Q: The target is a DUF4157 domain-containing protein from Streptomyces.

Target sequence: MSRTIQRRMDPEQHQHGAGCGHDDADRSPEGQSQLLAAAQKTPGSPLPSSFLAKATSFYQNPGIAAGRVHADPVAQRATAAMGAEAMTVGMDVFLGPSALGNTKILAHEASHLDKNSRGVRETGNNNGAGVAITSPAQDSEVAAVSDSDAFMSGAETAPSVE

Starting nanobody, numbered sequentially along the chain: QVKLEESGGGLVQAGGSLRLSCAASGRTFSSYAFGWFRQTPGKERELVAAITAIERYTHYADSVKGRFTISRDNAKSTVYLQMNSLKPEDTAVYYCAASAADSSKIYWGPGTQVTVSS

The two are predicted to dock like this:
Amino acid sequence: MSRTIQRRMDPEQHQHGAGCGHDDADRSPEGQSQLLAAAQKTPGSPLPSSFLAKATSFYQNPGIAAGRVHADPVAQRATAAMGAEAMTVGMDVFLGPSALGNTKILAHEASHLDKNSRGVRETGNNNGAGVAITSPAQDSEVAAVSDSDAFMSGAETAPSVE
Amino acid sequence: QVKLEESGGGLVQAGGSLRLSCAASGRTFSSYAFGWFRQTPGKERELVAAITAIERYTHYADSVKGRFTISRDNAKSTVYLQMNSLKPEDTAVYYCAASAADSSKIYWGPGTQVTVSS
Repeated sequence: MSRTIQRRMDPEQHQHGAGCGHDDADRSPEGQSQLLAAAQKTPGSPLPSSFLAKATSFYQNPGIAAGRVHADPVAQRATAAMGAEAMTVGMDVFLGPSALGNTKILAHEASHLDKNSRGVRETGNNNGAGVAITSPAQDSEVAAVSDSDAFMSGAETAPSVE
Repeated sequence: QVKLEESGGGLVQAGGSLRLSCAASGRTFSSYAFGWFRQTPGKERELVAAITAIERYTHYADSVKGRFTISRDNAKSTVYLQMNSLKPEDTAVYYCAASAADSSKIYWGPGTQVTVSS
């Protein structure tokens, strides 16, 4: 089943010229496709328990609990290849180095887990090798930003589910 | 809207098994994510198991992992919780909960009592 990558863009992407050998190959359409497939094969971990208790109430959705978090080196390489701090594909969240331990970024990705677990379909721009990637201005990504801001401010319920 | 109704609770001896059912009436069962929660007096509801609408991803609380199994039958509009190797600490009211793509609400059943005697 093909998947759309729900990408939270890495703000440092353009500052670091990514022309350092292997990084160029990774960012090709084929490289992105291969790294995503490799990252999806790792087992992942459950969302942290304290976050999960809060997030299932915030999003009013037990389905978020089925999310898996990948923070291993393969996941980090895949997220870098996508120009992402973090990204979600189906029920799998992939964290880059800057996202490790970052509750706001995890809350952003949980917005995607919420919609995905309910069966909401996502679209994106095909990279030329069968991987579709969301844009920052797309409704789902704008909603995820709003949700994560509210989560960090202590709101009881996510704006996207109100 | 969806209406949820649990059944299959009751009294069982430690080491025994029960199967809880959650019948959903209303629209679009297949697009719902479901959870089983349990609650003992004086404590908040805790998530026991969850299952997604698509791809059937599941989650289990550590305290029940390996003993409980959540499943769904879209044709019967029913979610199940198979509970094996029951312990007295599993005694609680068990609630079914549902969330759907076309609603901002989480829907709850009225709950069913499970009592595990030592």

A: All structures and binding effects discussed here are computed rather than measured.

Q: In your view, does F34L push the nanobody's predicted affinity up or down?

A: Up, and this mutant becomes the running best. Position 34, in CDR1, only grazes target P62 as either phenylalanine or leucine. The new contacts appear elsewhere: binder A33 settles against target S117, and binder T52 against target G63. A smaller nonpolar side chain may let the neighboring loops sit better on the target.

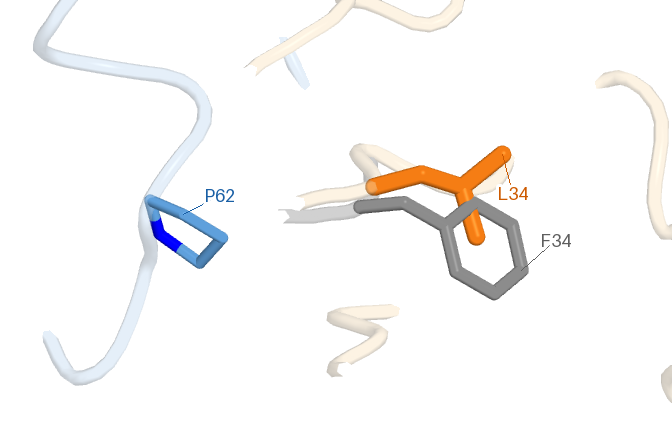
F34L beside target P62, with the old side chain in gray, the new one in orange and the target in blue. Each close-up shows one of several predicted models, with close polar atoms joined by dashes; the text counts only contacts that most of the models share.

Q: Up, down, or flat: predicted binding after L34K?

A: Far down, so L34 stays. Leucine has little direct contact to lose, yet with lysine the nanobody has no reliable placement on the target. This position usually faces into an antibody domain's core, so the likely problem is a buried charge that disturbs the support for the loops.

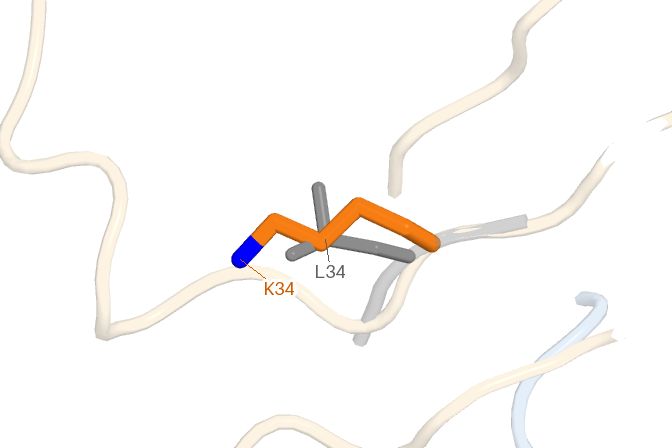
L34K, with no target residue near enough to be drawn.

Q: Does the mutant with A33M and R56I retain, exceed, or fall short of the running best's binding?

A: It is predicted to fall far short. Binder A33 rests against target S117, while R56 in CDR2 has no lasting contact, and after the two substitutions the binding geometry is uncertain. Methionine may be too long for the space alanine fills, though its effect cannot be separated from that of R56I.

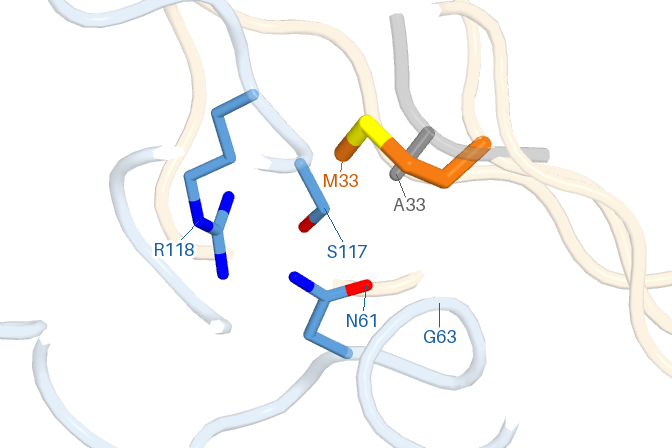
A33M with target N61, G63, S117 and R118.

Q: Would I106T count as an affinity-maturing change?

A: No, it sharply erodes predicted affinity. I106 in CDR3 lies against Q60 in a target loop, and threonine leaves no dependable bound arrangement. Threonine keeps the branched shape but is smaller and carries a hydroxyl, which suggests that this contact needs nonpolar surface.

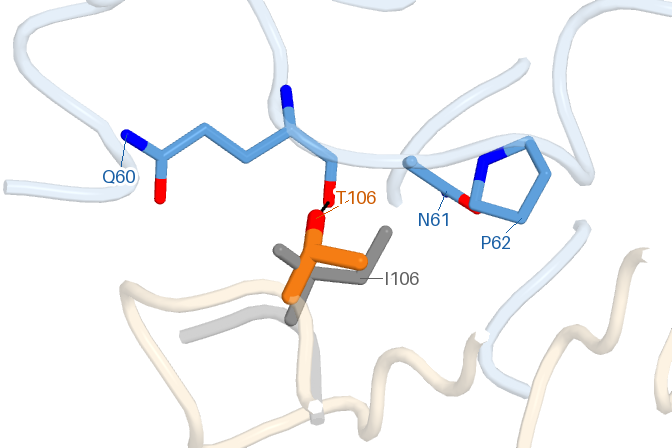
I106T with target Q60, N61 and P62.

Q: Which way do you expect S99D with A101Y to move affinity?

A: Down, by a wide predicted margin. In CDR3, S99 hydrogen-bonds to the backbone of target Q60 and touches target N61, while A101 only brushes target R118 and V120. The mutant has no well-defined position on the target. Aspartate cannot normally donate a hydrogen bond as serine does, and tyrosine adds considerable bulk, so either could be responsible.

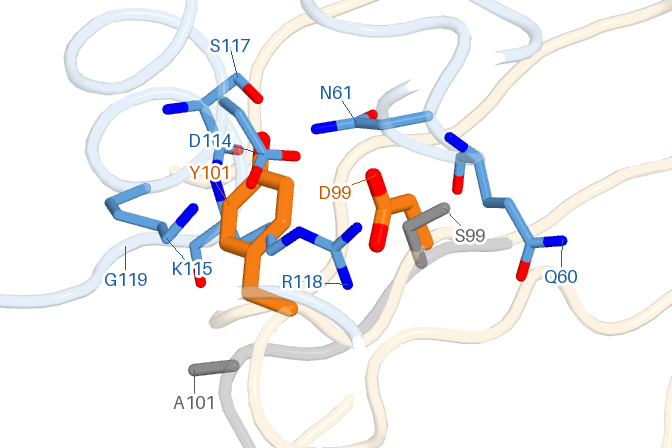
S99D and A101Y laid onto the earlier design's pose, with target Q60, N61, D114, K115, S117, R118 and G119.

Q: Is binding up, down, or flat after Y57I?

A: Steeply down, in the prediction. Y57 in CDR2 does two jobs, lying against target M91 and hydrogen-bonding to target D92. With isoleucine, no trustworthy complex emerges. It is still hydrophobic, but it lacks the ring and the hydroxyl that probably suit this pairing of a nonpolar and an acidic target residue.

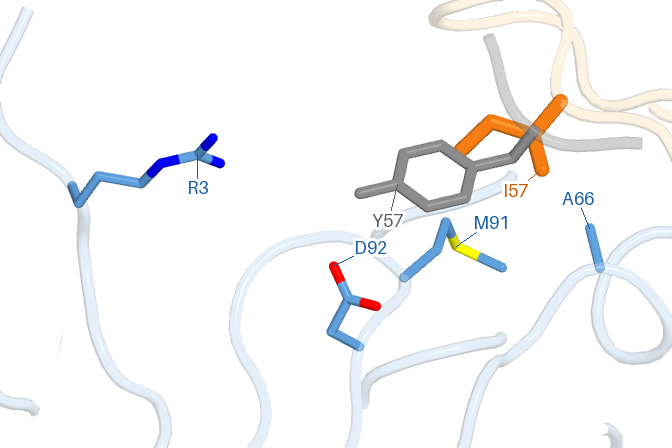
Y57I with target R3, A66, M91 and D92.

Q: With S99F and I106Y, does the nanobody match, exceed, or fall short of the running best?

A: Its modelled binding falls far short. Binder S99 and I106 both meet target Q60, one through a hydrogen bond and the other through packing, and the mutant cannot be placed with confidence. Two aromatic rings may crowd this loop, and phenylalanine also removes the serine hydroxyl, but neither substitution can be blamed individually.

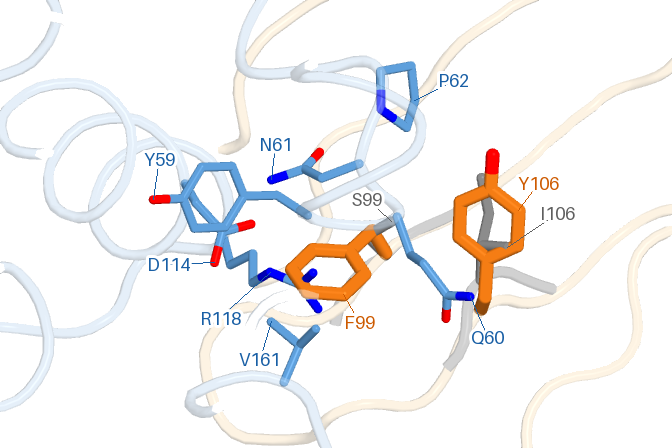
S99F and I106Y laid onto the earlier design's pose, with target Y59, Q60, N61, P62, D114, R118 and V161.

Q: Would Y57V together with S99E mature affinity?

A: No, predicted affinity erodes badly, and no clear binding mode remains. Valine cannot reproduce the hydrogen bond from binder Y57 to target D92, and has less reach toward target M91. Glutamate puts a longer, charged group where binder S99 bonds to the target's Q60 backbone. Either or both could explain the loss.

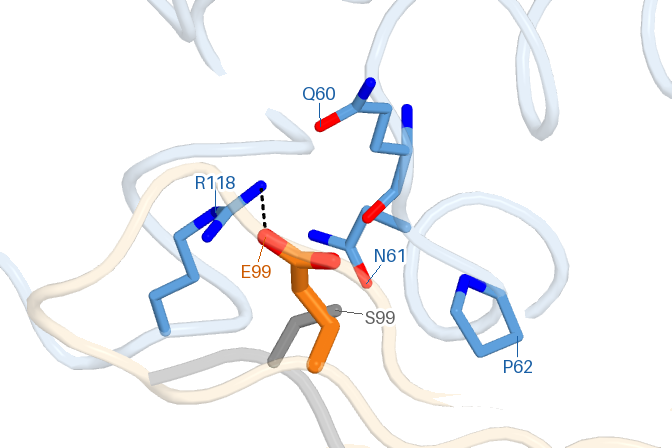
S99E with target Q60, N61, P62 and R118.

Q: What is your reading of I54F: does it raise or lower affinity?

A: It greatly lowers computed affinity, so the running best still carries only F34L. I54 in CDR2 skims target N116, whereas phenylalanine lies against target G119. These contacts do not explain the drop, but they show that a new contact need not mean a better design.

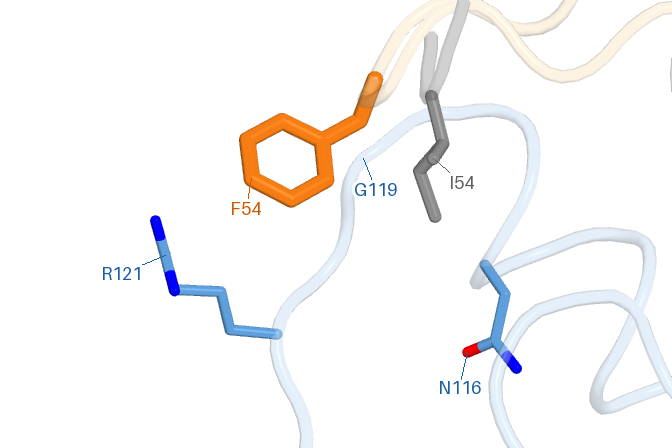
I54F with target N116, G119 and R121.

Q: Up, down, or flat: binding after S103D and I106L?

A: Up, by prediction, and both substitutions join F34L in the running best. The backbone of binder S103 hydrogen-bonds to target R118, while D103 has no steady contact in this mutant. Binder L106 keeps the packing against target Q60, and the backbone of binder T58 gains a hydrogen bond to target R68. Leucine preserves the size and nonpolar character that threonine gives up, which may be why it is accommodated, but the gain belongs to the pair.

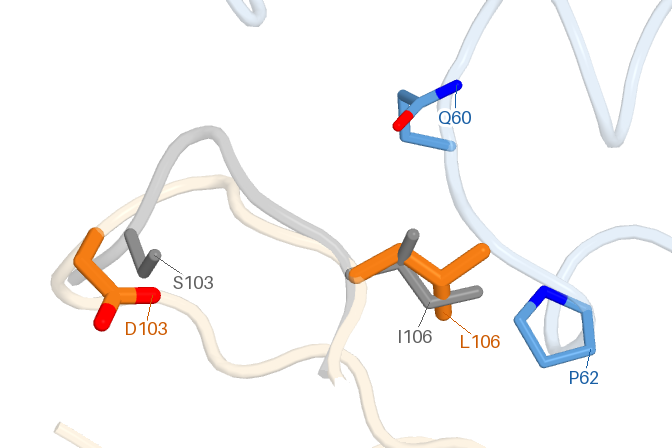
I106L and S103D with target Q60 and P62.

Q: Does Y57P retain, exceed, or fall short of the running best's binding?

A: It falls short in the prediction. Proline still meets target M91 and also touches target A66, but the hydrogen bond to target D92 disappears, as does the one between binder T58 and target R68. As with isoleucine at this position, nonpolar surface alone seems a poor substitute for tyrosine. Proline may also constrain the local backbone.

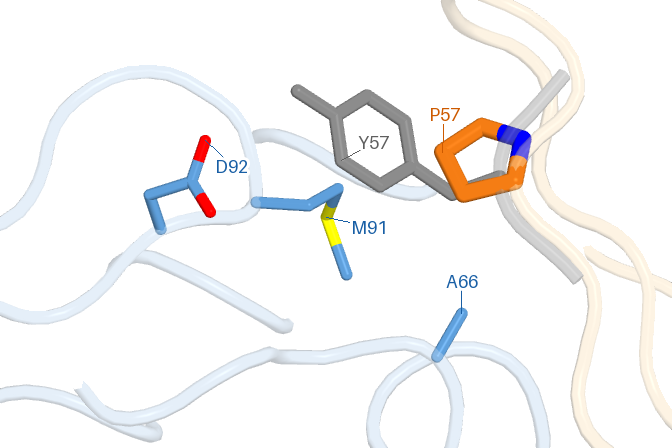
Y57P with target A66, M91 and D92.

Q: Is I54S with A101R an affinity-maturing combination?

A: No, it cuts expected affinity severely. In the running best, binder I54 now rests on target M91, and serine makes no stable contact in its place. Binder A101 lies against target R118, whereas arginine meets target V120 instead. The hydrogen bonds from binder Y57 and T58 to target D92 and R68 are also lost. Reduced hydrophobic packing and repulsion between the two arginines are both plausible causes.

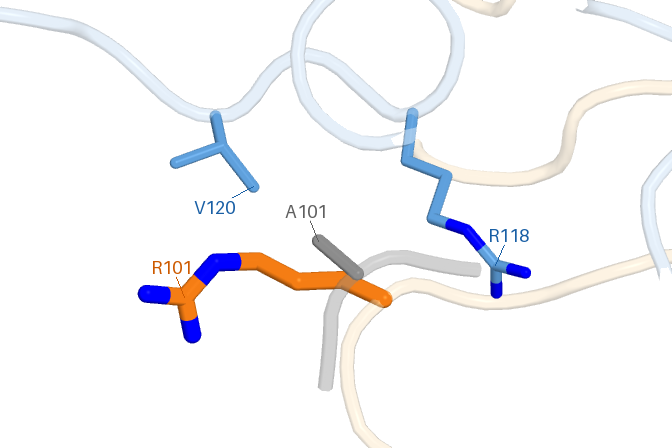
A101R with target R118 and V120.

Q: Would you say S31I pushes affinity up or down?

A: Down, and the predicted loss is large. S31 in CDR1 lightly touches target R118 and G119, while isoleucine finds no steady partner. Binder Y32 gains contact with target R118, but binder A33 leaves target S117, binder T52 leaves target M91, and binder Y57 loses its bond to target D92. A bulkier residue at the rim appears to shift the wider interface.

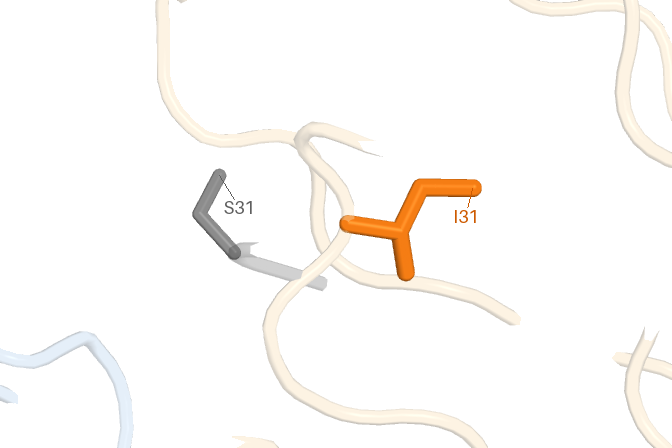
S31I, with the old binder laid onto the new pose and no target residue near enough to be drawn.

Q: And binding after L34V: up, down, or flat?

A: Predicted binding goes up, and V34 joins D103 and L106 in the running best. Like leucine, valine hardly reaches target P62, and the bond from binder T58 to target R68 is lost, so the contacts do not account for the gain. Leucine improves on phenylalanine, valine improves on leucine and lysine does poorly, which suggests that a compact nonpolar residue here best supports the binding loops.

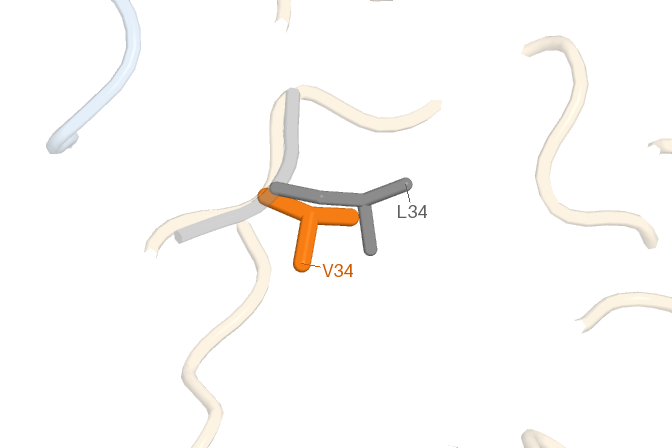
L34V, with no target residue close enough to be shown.

Q: Does A33L keep, exceed, or fall short of the binding of the running best?

A: It is computed to fall far short. Binder A33 fits against S117 in a target helix, and with leucine the docking becomes uncertain. This substitution stands alone, so it gives firmer support than the earlier methionine pair to the idea that there is little room here.

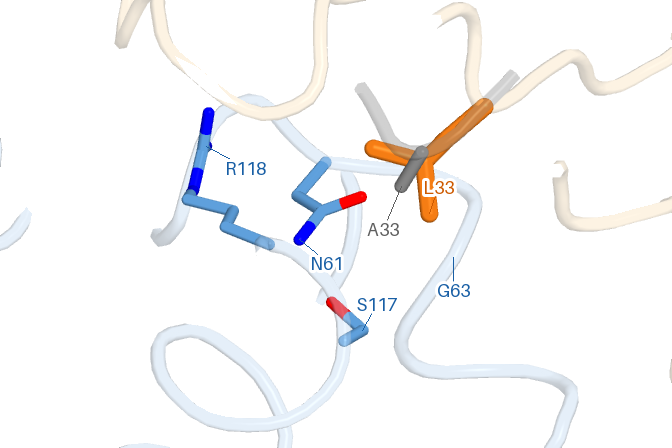
A33L with target N61, G63, S117 and R118.

Q: Would S99L with A100P be considered affinity-maturing?

A: No, modelled affinity erodes heavily, and no convincing pose is found. Binder S99 bonds to the target's Q60 backbone and lies against target N61 and R118, while the backbone of binder A100 bonds to that same arginine. Leucine removes the hydroxyl and proline restricts the backbone, so either could disrupt this stretch of CDR3.

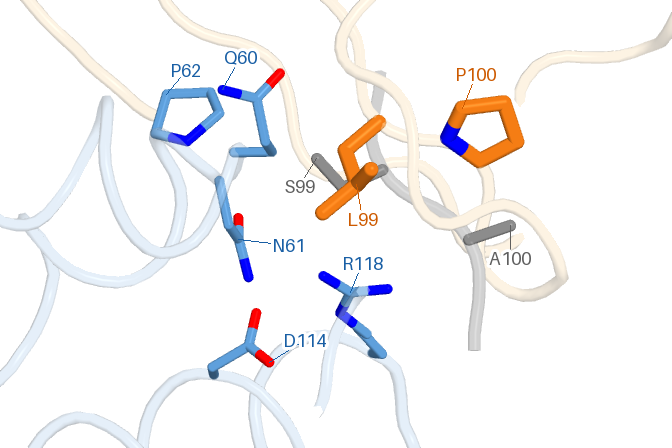
S99L and A100P with target Q60, N61, P62, D114 and R118.

Q: Which design comes out best overall?

A: The one carrying F34V, S103D and I106L. It is predicted to bind far better than the starting nanobody, and its interface is modelled with confidence.

Its sequence: QVKLEESGGGLVQAGGSLRLSCAASGRTFSSYAVGWFRQTPGKERELVAAITAIERYTHYADSVKGRFTISRDNAKSTVYLQMNSLKPEDTAVYYCAASAADDSKLYWGPGTQVTVSS

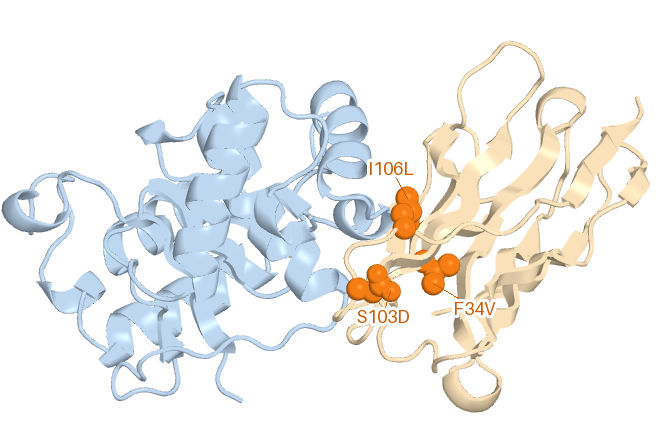
The whole final complex, with the target in pale blue, the binder in pale orange and the side chains that differ from the start as orange spheres.

Q: What does this target want from a binder?

A: The predictions favor small residues and backbone hydrogen bonds around target S117 and R118. Binder A33 and T52 lie against the serine, and binder A53 bonds to it backbone to backbone. The arginine packs with binder A53, S99 and A101, and in the final complex it bonds to the backbones of binder A100 and D103.

Around target Q60 and P62, they favor serine at binder position 99, a nonpolar residue of leucine's size at 106, and a hydrophobic patch of binder F37, L47 and A50 against the proline. Binder Y57 supplies a ring for target M91 and a hydroxyl for target D92, while binder H59 and S104 bond to the backbones of target A65 and V161. Behind the interface, valine is the best residue tried at binder position 34.

On the binder, the predictions disfavor lysine at 34, added bulk at 31, 33 or 54, threonine at 106, and loss of tyrosine at 57. Every mutant that replaces S99 also does far worse, though always alongside a second substitution, so keeping that small hydrogen-bond donor is the cautious choice.